Q: The target is small ribosomal subunit protein eS10B, from saccharomyceta: MLMPKQERNKIHQYLFQEGVVVAKKDFNQAKHEEIDTKNLYVIKALQSLTSKGYVKTQFSWQYYYYTLTEEGVEYLREYLNLPEHIVPGTYIQERNPSQRPQRRY

The starting binder is a nanobody, numbered sequentially along its chain: QWQLVESGGGLVQAGGSLRLSCTASGFISRYTPFGWYRQTAGNEREWVAFIHTARITNYADSVKGRFTISRDNAKNTVYLQMNSLKPEDTAVYYCATASFYDLGKISWGQGTPVTVSS

Predicted starting complex, target first:
């Protein structure tokens, strides 16, 4: 099914802004709960980005969780024509790049 | 890694209400999922409710219409409002969470007991 460009842009803009999208696995649900577009459009757009390596998809608790990869952040920043310093909301969790706990084996 | 502290459990008569709270230490994103589970002696923990965002919630069939899960992200707190309680709701209630980066790694609270007398 063809998706209008403006609906795809809404989804990409939301995904970059938040860094995460959560969607119910329900293709008959008319609207996505957080993005003003069809739930099917959200799922299909995020499936496409997942196949390209820009999104990681997890399914749990009856919902899809879509998170941007590092490659996905760069792709969407360029797609949306955003300055290099603009980052998704998920980047507010500041940590050393390693993110590893101190405990080691 | 989060530490979760439940509170609000106690003894209540059938038909009554209780509100459980779960407060998380550390940073919580508005997309951090939370769930409530309950457990009776000798049985596995039973799923009760999930909240994915303030607007996206799911409930077990046995509690739909009676229980409401909600969250206050500014306080890192999730609530379970339990109305029209029945004796079969008697259990230890556990709060659970996971990172949206790794939903398979669940952090559990210590539990808060709820007893519903007839």
């Amino acid at each position: 099914m063809l998706m209008p460009k403006q609906e795809r842009n809404k989804i990409h803009q939301y995904l970059f802004q938040e860094g995460v999208v959560v969607a119910k696995k329900d293709f008959n649900q008319a609207k996505h709960e957080e993005i003003d577009t069809k739930n099917l459009y959200v799922i299909k757009a995020l499936q496409s980005l997942t196949s390209k390596g820009y999104v990681k998809t997890q399914f749990s608790w009856q919902y899809y969780y879509y998170t941007l990869t590092e490659e996905g952040v760069e792709y969407l920043r360029e797609y949306l024509n955003l300055p290099e310093h603009i980052v998704p909301g998920t980047y507010i969790q500041e940590r050393n790049p390693s993110q590893r706990p101190q405990r080691r084996y | 890694q989060w530490q979760l502290v439940e509170s609000g459990g106690g003894l209540v008569q059938a038909g009554g209400s209780l509100r459980l709270s779960c407060t998380a230490s550390g940073f919580i994103s508005r997309y951090t999922p939370f769930g409530w589970y309950r457990q009776t002696a000798g049985n596995e923990r039973e799923w009760v409710a999930f909240i994915h965002t303030a607007r996206i919630t799911n409930y077990a069939d046995s509690v739909k219409g009676r229980f409401t899960i909600s969250r206050d992200n500014a306080k890192n707190t999730v609530y379970l409002q339990m109305n029209s309680l029945k004796p079969e709701d008697t259990a230890v209630y556990y709060c659970a969470t996971a990172s949206f980066y790794d939903l398979g790694k669940i952090s559990w609270g210590q539990g808060t007991p709820v007893t519903v007398s007839s």

Where do they meet?

A: The binder covers target strands bearing V20, V22, Q58, Y63, Y65 and T67, along with W61 in a loop. The target's acidic E18, E33, E34 and E94 lie in nearby helices and loops. All structures and binding outcomes here are computed, with no experiment behind them. Each design changes the incumbent, meaning the best binder so far.

Q: What does P33I+Y101T+D102L do?

A: It is predicted to weaken binding greatly. In the starting binder, P33 in CDR1 rests on target Y65, while in CDR3, Y101 lies against target T67 and D102 grazes target Q58. The variant has no reliable placement, so its contacts cannot show which change is responsible.

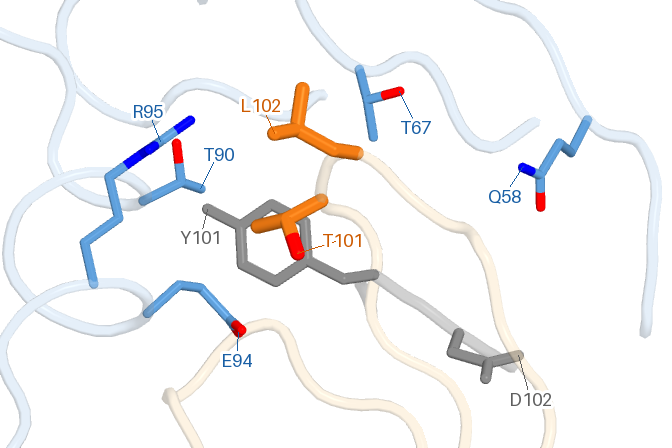
Y101T and D102L are shown near target Q58, T67 and E94, with old side chains gray, new ones orange and target residues blue. Each close-up shows one of several predicted models, with close polar atoms joined by dashes; a bond that most other predictions lack is treated as absent in the text.

Q: How about R30F+T53K+L103V?

A: This ranks far worse, and its binding arrangement is uncertain. Phenylalanine cannot keep the salt bridge from CDR1's R30 to target E18. In CDR2, lysine replaces a threonine that hydrogen-bonds to target E34. In CDR3, valine may be too short to fill L103's place against target Q58, S60 and Y65.

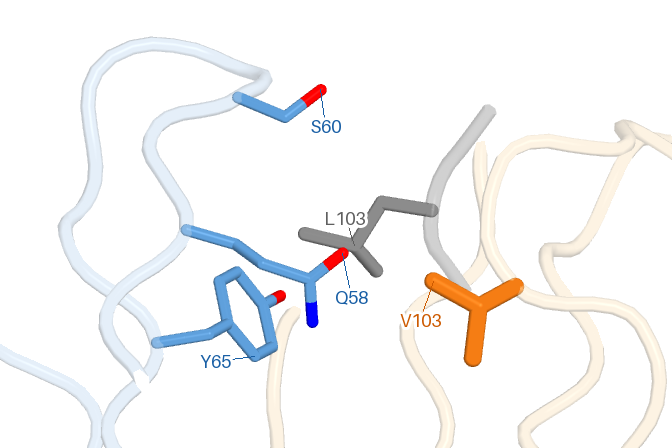
L103V is overlaid on the incumbent's pose beside target Q58, S60 and Y65.

Q: And Y31I+N58D+Y101A?

A: Predicted binding is about the same, so the starting design stays. Binder position 31 in CDR1 keeps target V20 but loses E18. In CDR2, D58 forms a salt bridge with target K24, replacing a hydrogen bond to target Q62 and packing on Y63. Binder A101 gives up target T67 but makes a backbone hydrogen bond to target K56, and binder F100 loses target T90. Gains and losses may cancel.

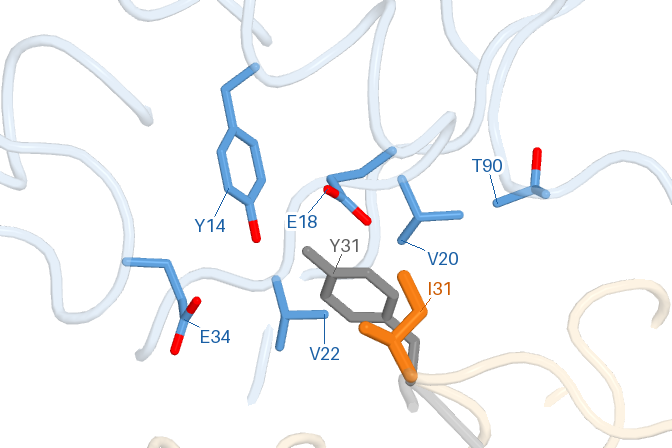
Y31I is shown with target E18, V20 and V22.

Q: What happens with I56M+T57L+F100L?

A: It ranks level with the incumbent and is not kept. In CDR2, M56 retains target V22, E33 and Y63 but loses E34, while position 57 only brushes target Y63 either way. In CDR3, L100 keeps target Y65 and the backbone hydrogen bond to target Q58, trading T67 and T90 for E94. Binder positions 56 and 100 seem to accept some other hydrophobic shapes.

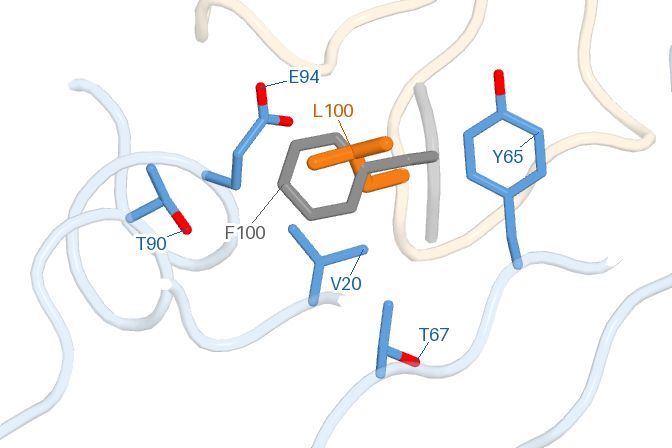
F100L is shown among target Y65, T67, T90 and E94.

Q: What about T53I+I106E?

A: It comes out ahead in the prediction and becomes the incumbent. Binder position 53 gives up its hydrogen bond to target E34 and settles against target V20 and V22, natural partners for isoleucine. In CDR3, E106 hydrogen-bonds to target W61, where isoleucine had no stable partner.

Elsewhere, binder Y31 gains target G89, binder F50 gains target Q62, and binder Y101 hydrogen-bonds to target E94, though binder R55 loses its bond to the backbone of target E33. Either change could supply the benefit.

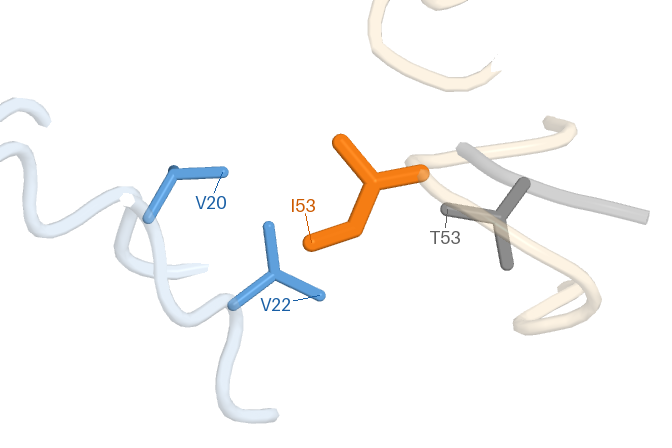
T53I is shown beside target V20 and V22, with the earlier binder overlaid on the new pose.

Q: How does I56D+F100N+Y101H fare?

A: Predicted binding is much weaker, and no dependable complex emerges. In the incumbent, I56 covers target V22 and Y63, F100 covers target V20 and Y65, and Y101 bonds to target E94. Putting aspartate and asparagine against those largely nonpolar surfaces is probably costly, especially with target E33 and E34 near the new negative charge.

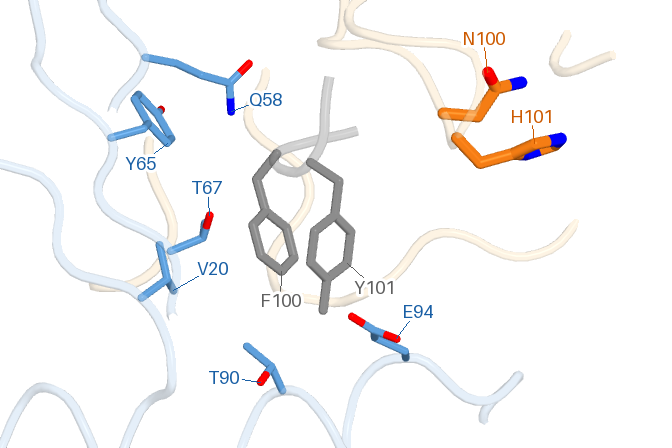
Y101H and F100N are overlaid on the incumbent's pose near target V20, Y65, T67 and E94.

Q: And F27L+G35H+E106D?

A: That design falls far behind in the prediction and cannot be placed with confidence. In the incumbent's CDR1, F27 leans on target R95 and G35 skims target W61, the hydrogen-bond partner of binder E106. Histidine might crowd that tryptophan, and the shorter aspartate might not reach it.

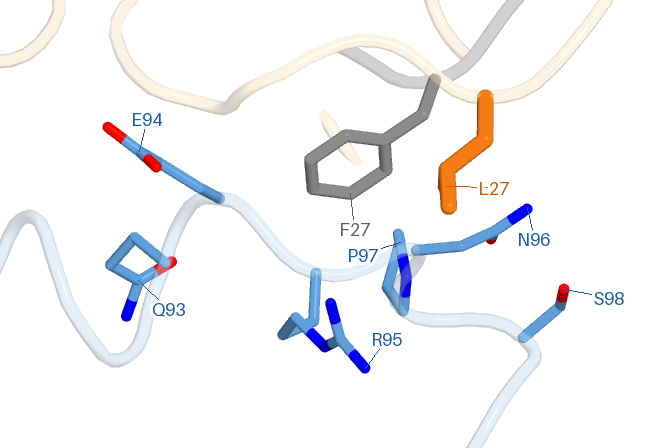
F27L is overlaid on the incumbent's pose near target Q93, R95 and P97.

Q: What comes of F27Y+I56V+T57D?

A: It is expected to reduce affinity. Binder V56 keeps target Y63 but loses V22, E33 and E34, and binder D57 loses threonine's faint contacts. Binder Y31 also drops a bond to the backbone of target E18, and framework W47 leaves target Q62.

There are gains: binder Y27 swaps target R95 for hydrogen bonds and packing with Q93 and P97, binder R30 pairs with target E34, and binder Y101 meets target T67. The thinner CDR2 packing may outweigh them.

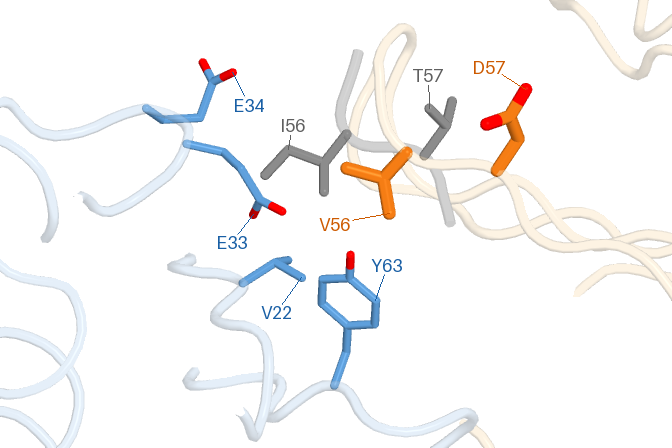
I56V and T57D are shown with target V22, E33, E34 and Y63.

Q: What does P33F+F50V do?

A: It ranks far worse, with no trustworthy geometry to inspect. The incumbent's P33 and CDR2 residue F50 both press on target W61, and F50 also meets target Q62. Enlarging one side chain while shrinking the other plausibly spoils the fit around the tryptophan.

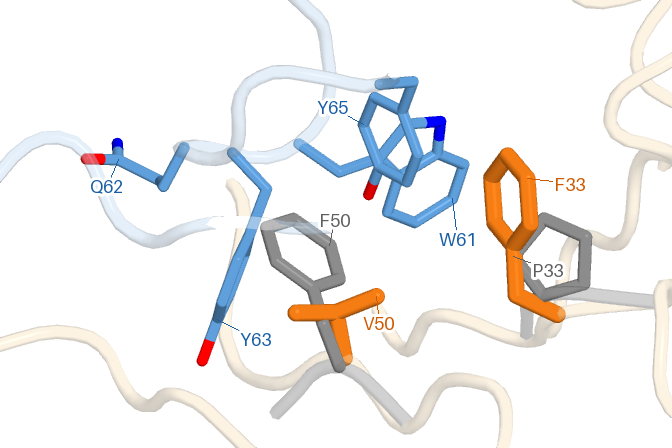
P33F and F50V are shown around target W61, Q62 and Y65.

Q: How about F27E+G35A+F50Y?

A: Predicted binding is essentially unchanged, and the incumbent stays. Binder position 27 loses target R95 and finds no lasting partner, suggesting that contact is dispensable. Binder Y50 keeps phenylalanine's contacts with target W61 and Q62, as a similar ring might. Binder A35 and E106 now pack against target W61, and binder N58 hydrogen-bonds to target Q62, without a net benefit.

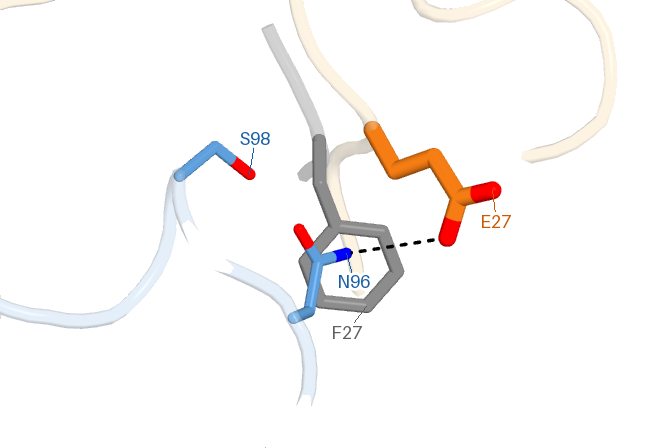
F27E is shown near target N96 and S98, with the earlier binder overlaid on the new pose.

Q: And S29N+F100V+Y101F?

A: This is predicted to strengthen binding, and all three changes carry forward. In CDR1, N29 turns a glancing contact with target Q93 into a hydrogen bond. The binder's smaller V100 retains target Y65, T67 and the backbone bond to Q58. Binder F101 loses the hydrogen bond to target E94 but packs across T67, T90 and E94, keeping its backbone bond to target K56.

Binder Y31 loses its bond to the backbone of target E18. The new CDR1 bond, the redistributed CDR3 packing or both may more than compensate.

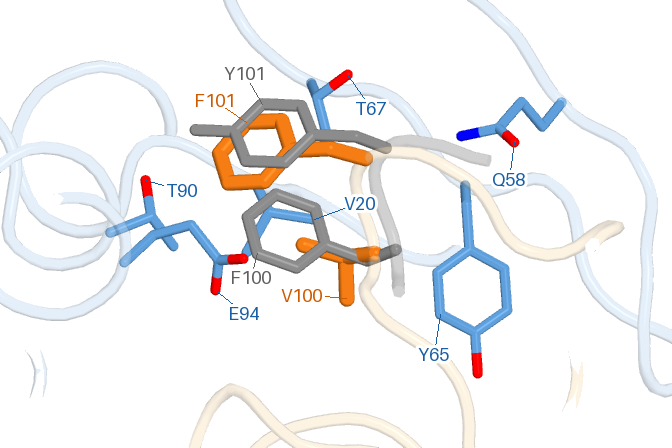
Y101F and F100V are shown against target Y65, T67, T90 and E94.

Q: What happens with P33Q+A96E+L103R?

A: Expected affinity drops sharply, and the binder's position is unresolved. In the incumbent, P33 touches target W61 and Y65, CDR3's A96 just reaches target W61, and L103 lies along target Q58, S60 and Y65. All three changes bring longer polar or charged groups toward this aromatic surface, where they may lack room or access to water.

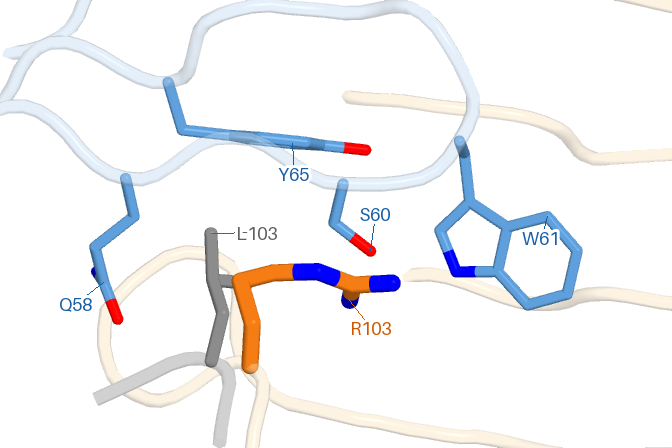
L103R is shown with target Q58, S60, W61 and Y65.

Q: What about F27N+R30G+L103Y?

A: It comes out far behind in the prediction, without a credible docked structure. Binder F27 has no persistent contact in the incumbent, so the other changes seem likelier causes. Glycine removes the salt bridge to target E18, and tyrosine may be too bulky for leucine's place beside target S60 and Y65.

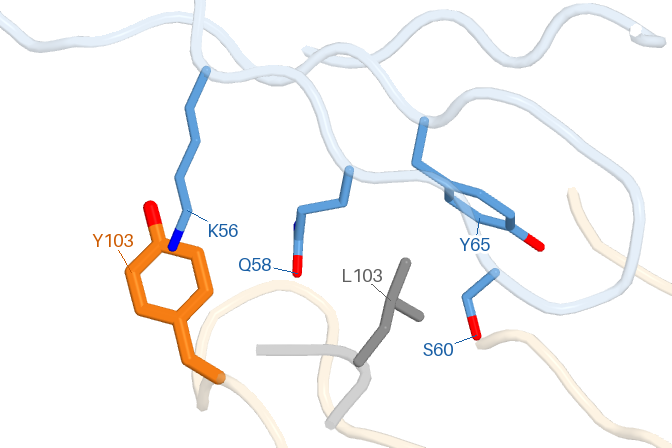
L103Y is overlaid on the incumbent's pose near target K56, Q58, S60 and Y65.

Q: How does T32R+A54G+K105R fare?

A: It ranks better and becomes the incumbent. In CDR1, R32 grazes target E94, where threonine made no regular contact. Position 54 in CDR2 still only brushes target E34, and position 105 in CDR3 still has no stable partner. Binder R30 gains a salt bridge to target E34. Added positive charge may suit this acidic neighborhood, but the changed residues' own contacts explain little.

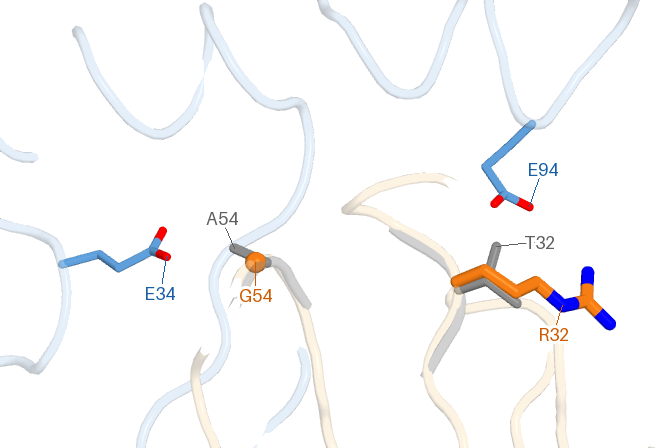
A54G and T32R are shown with target E34 and E94.

Q: And F50I+I56R?

A: Predicted binding is far weaker. Binder R56 forms salt bridges with target E33 and E34 but abandons V22 and Y63, while binder I50 still meets target W61 and Q62. The binder's R30, V100 and F101 lose target E34, V20 and T67, respectively. Binder N29 and R32 gain contacts with target E94, and binder A98 with target W61. The new charge pairs may be poor payment for hydrophobic packing, and losing the ring at binder position 50 could also matter.

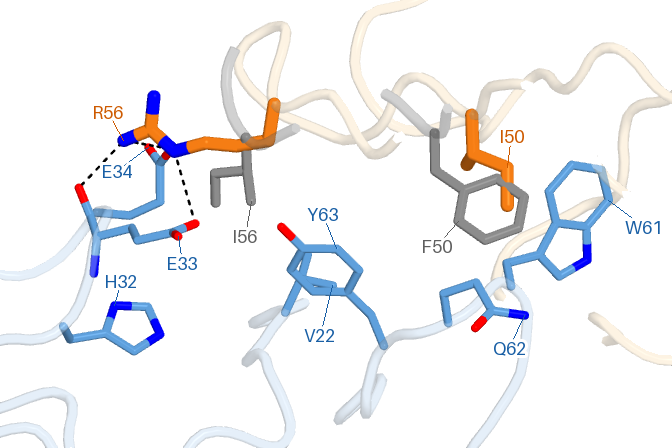
I56R and F50I are shown among target V22, E33, E34, W61 and Y63.

Q: What does R32Y+P33S+H52V do?

A: It is expected to reduce affinity greatly. In CDR2, V52 keeps packing on target V22, Y63 and Y65 but loses histidine's contact with W61 and hydrogen bond to Y65. Binder S33 keeps target W61 and exchanges packing on Y65 for a hydrogen bond, while binder Y32 loses the light touch on target E94.

Binder N29 loses packing on target Q93, binder R30 loses target E34, and binder Y31 trades its hydrogen bond with target E18 for bonds to the backbones of E18 and T90. A looser fit around the target's aromatic residues is a plausible cause.

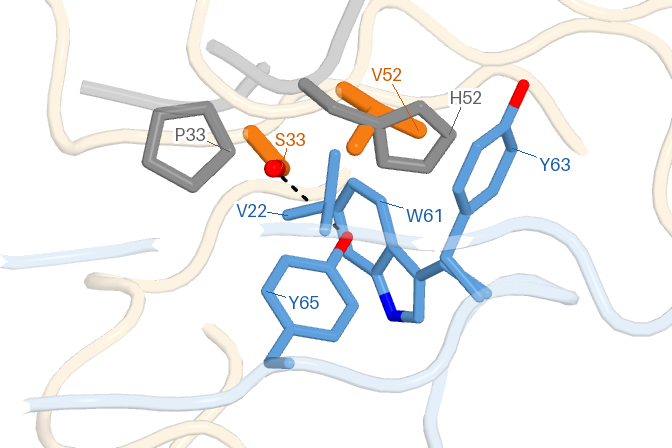
H52V and P33S are shown with target V22, W61, Y63 and Y65.

Q: Which design is best overall?

A: The one combining T53I+I106E, S29N+F100V+Y101F and T32R+A54G+K105R. It ranks far better than the start, and its interface is predicted with confidence.

Its sequence is: QWQLVESGGGLVQAGGSLRLSCTASGFINRYRPFGWYRQTAGNEREWVAFIHIGRITNYADSVKGRFTISRDNAKNTVYLQMNSLKPEDTAVYYCATASVFDLGRESWGQGTPVTVSS

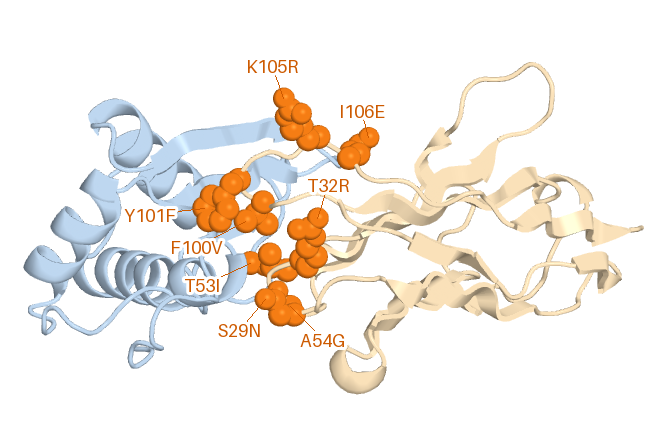
The whole complex is shown with the target pale blue, the binder pale orange and side chains that differ from the start as orange spheres.

Q: What does this target want from a binder?

A: The predictions favor a snug hydrophobic and aromatic center. Binder P33, an aromatic ring at 50 and H52 gather around target W61, with H52 also hydrogen-bonding to target Y65. Binder I53 and I56 together cover target V20, V22 and Y63. In CDR3, nonpolar V100, F101 and L103 spread over target Y65, T67 and T90, while the backbones at 100 and 103 bond to target Q58.

Around that center, they favor matched polar partners: binder R30 for target E18 and E34, binder Y31 for target E18, binder N29 for target Q93, and binder E106 for target W61.

They disfavor designs that replace binder R30, P33, H52 or L103, remove the ring at 50, or put a small or charged residue at 56, even when new salt bridges form. Because every design combines changes, these preferences for individual positions remain inferences.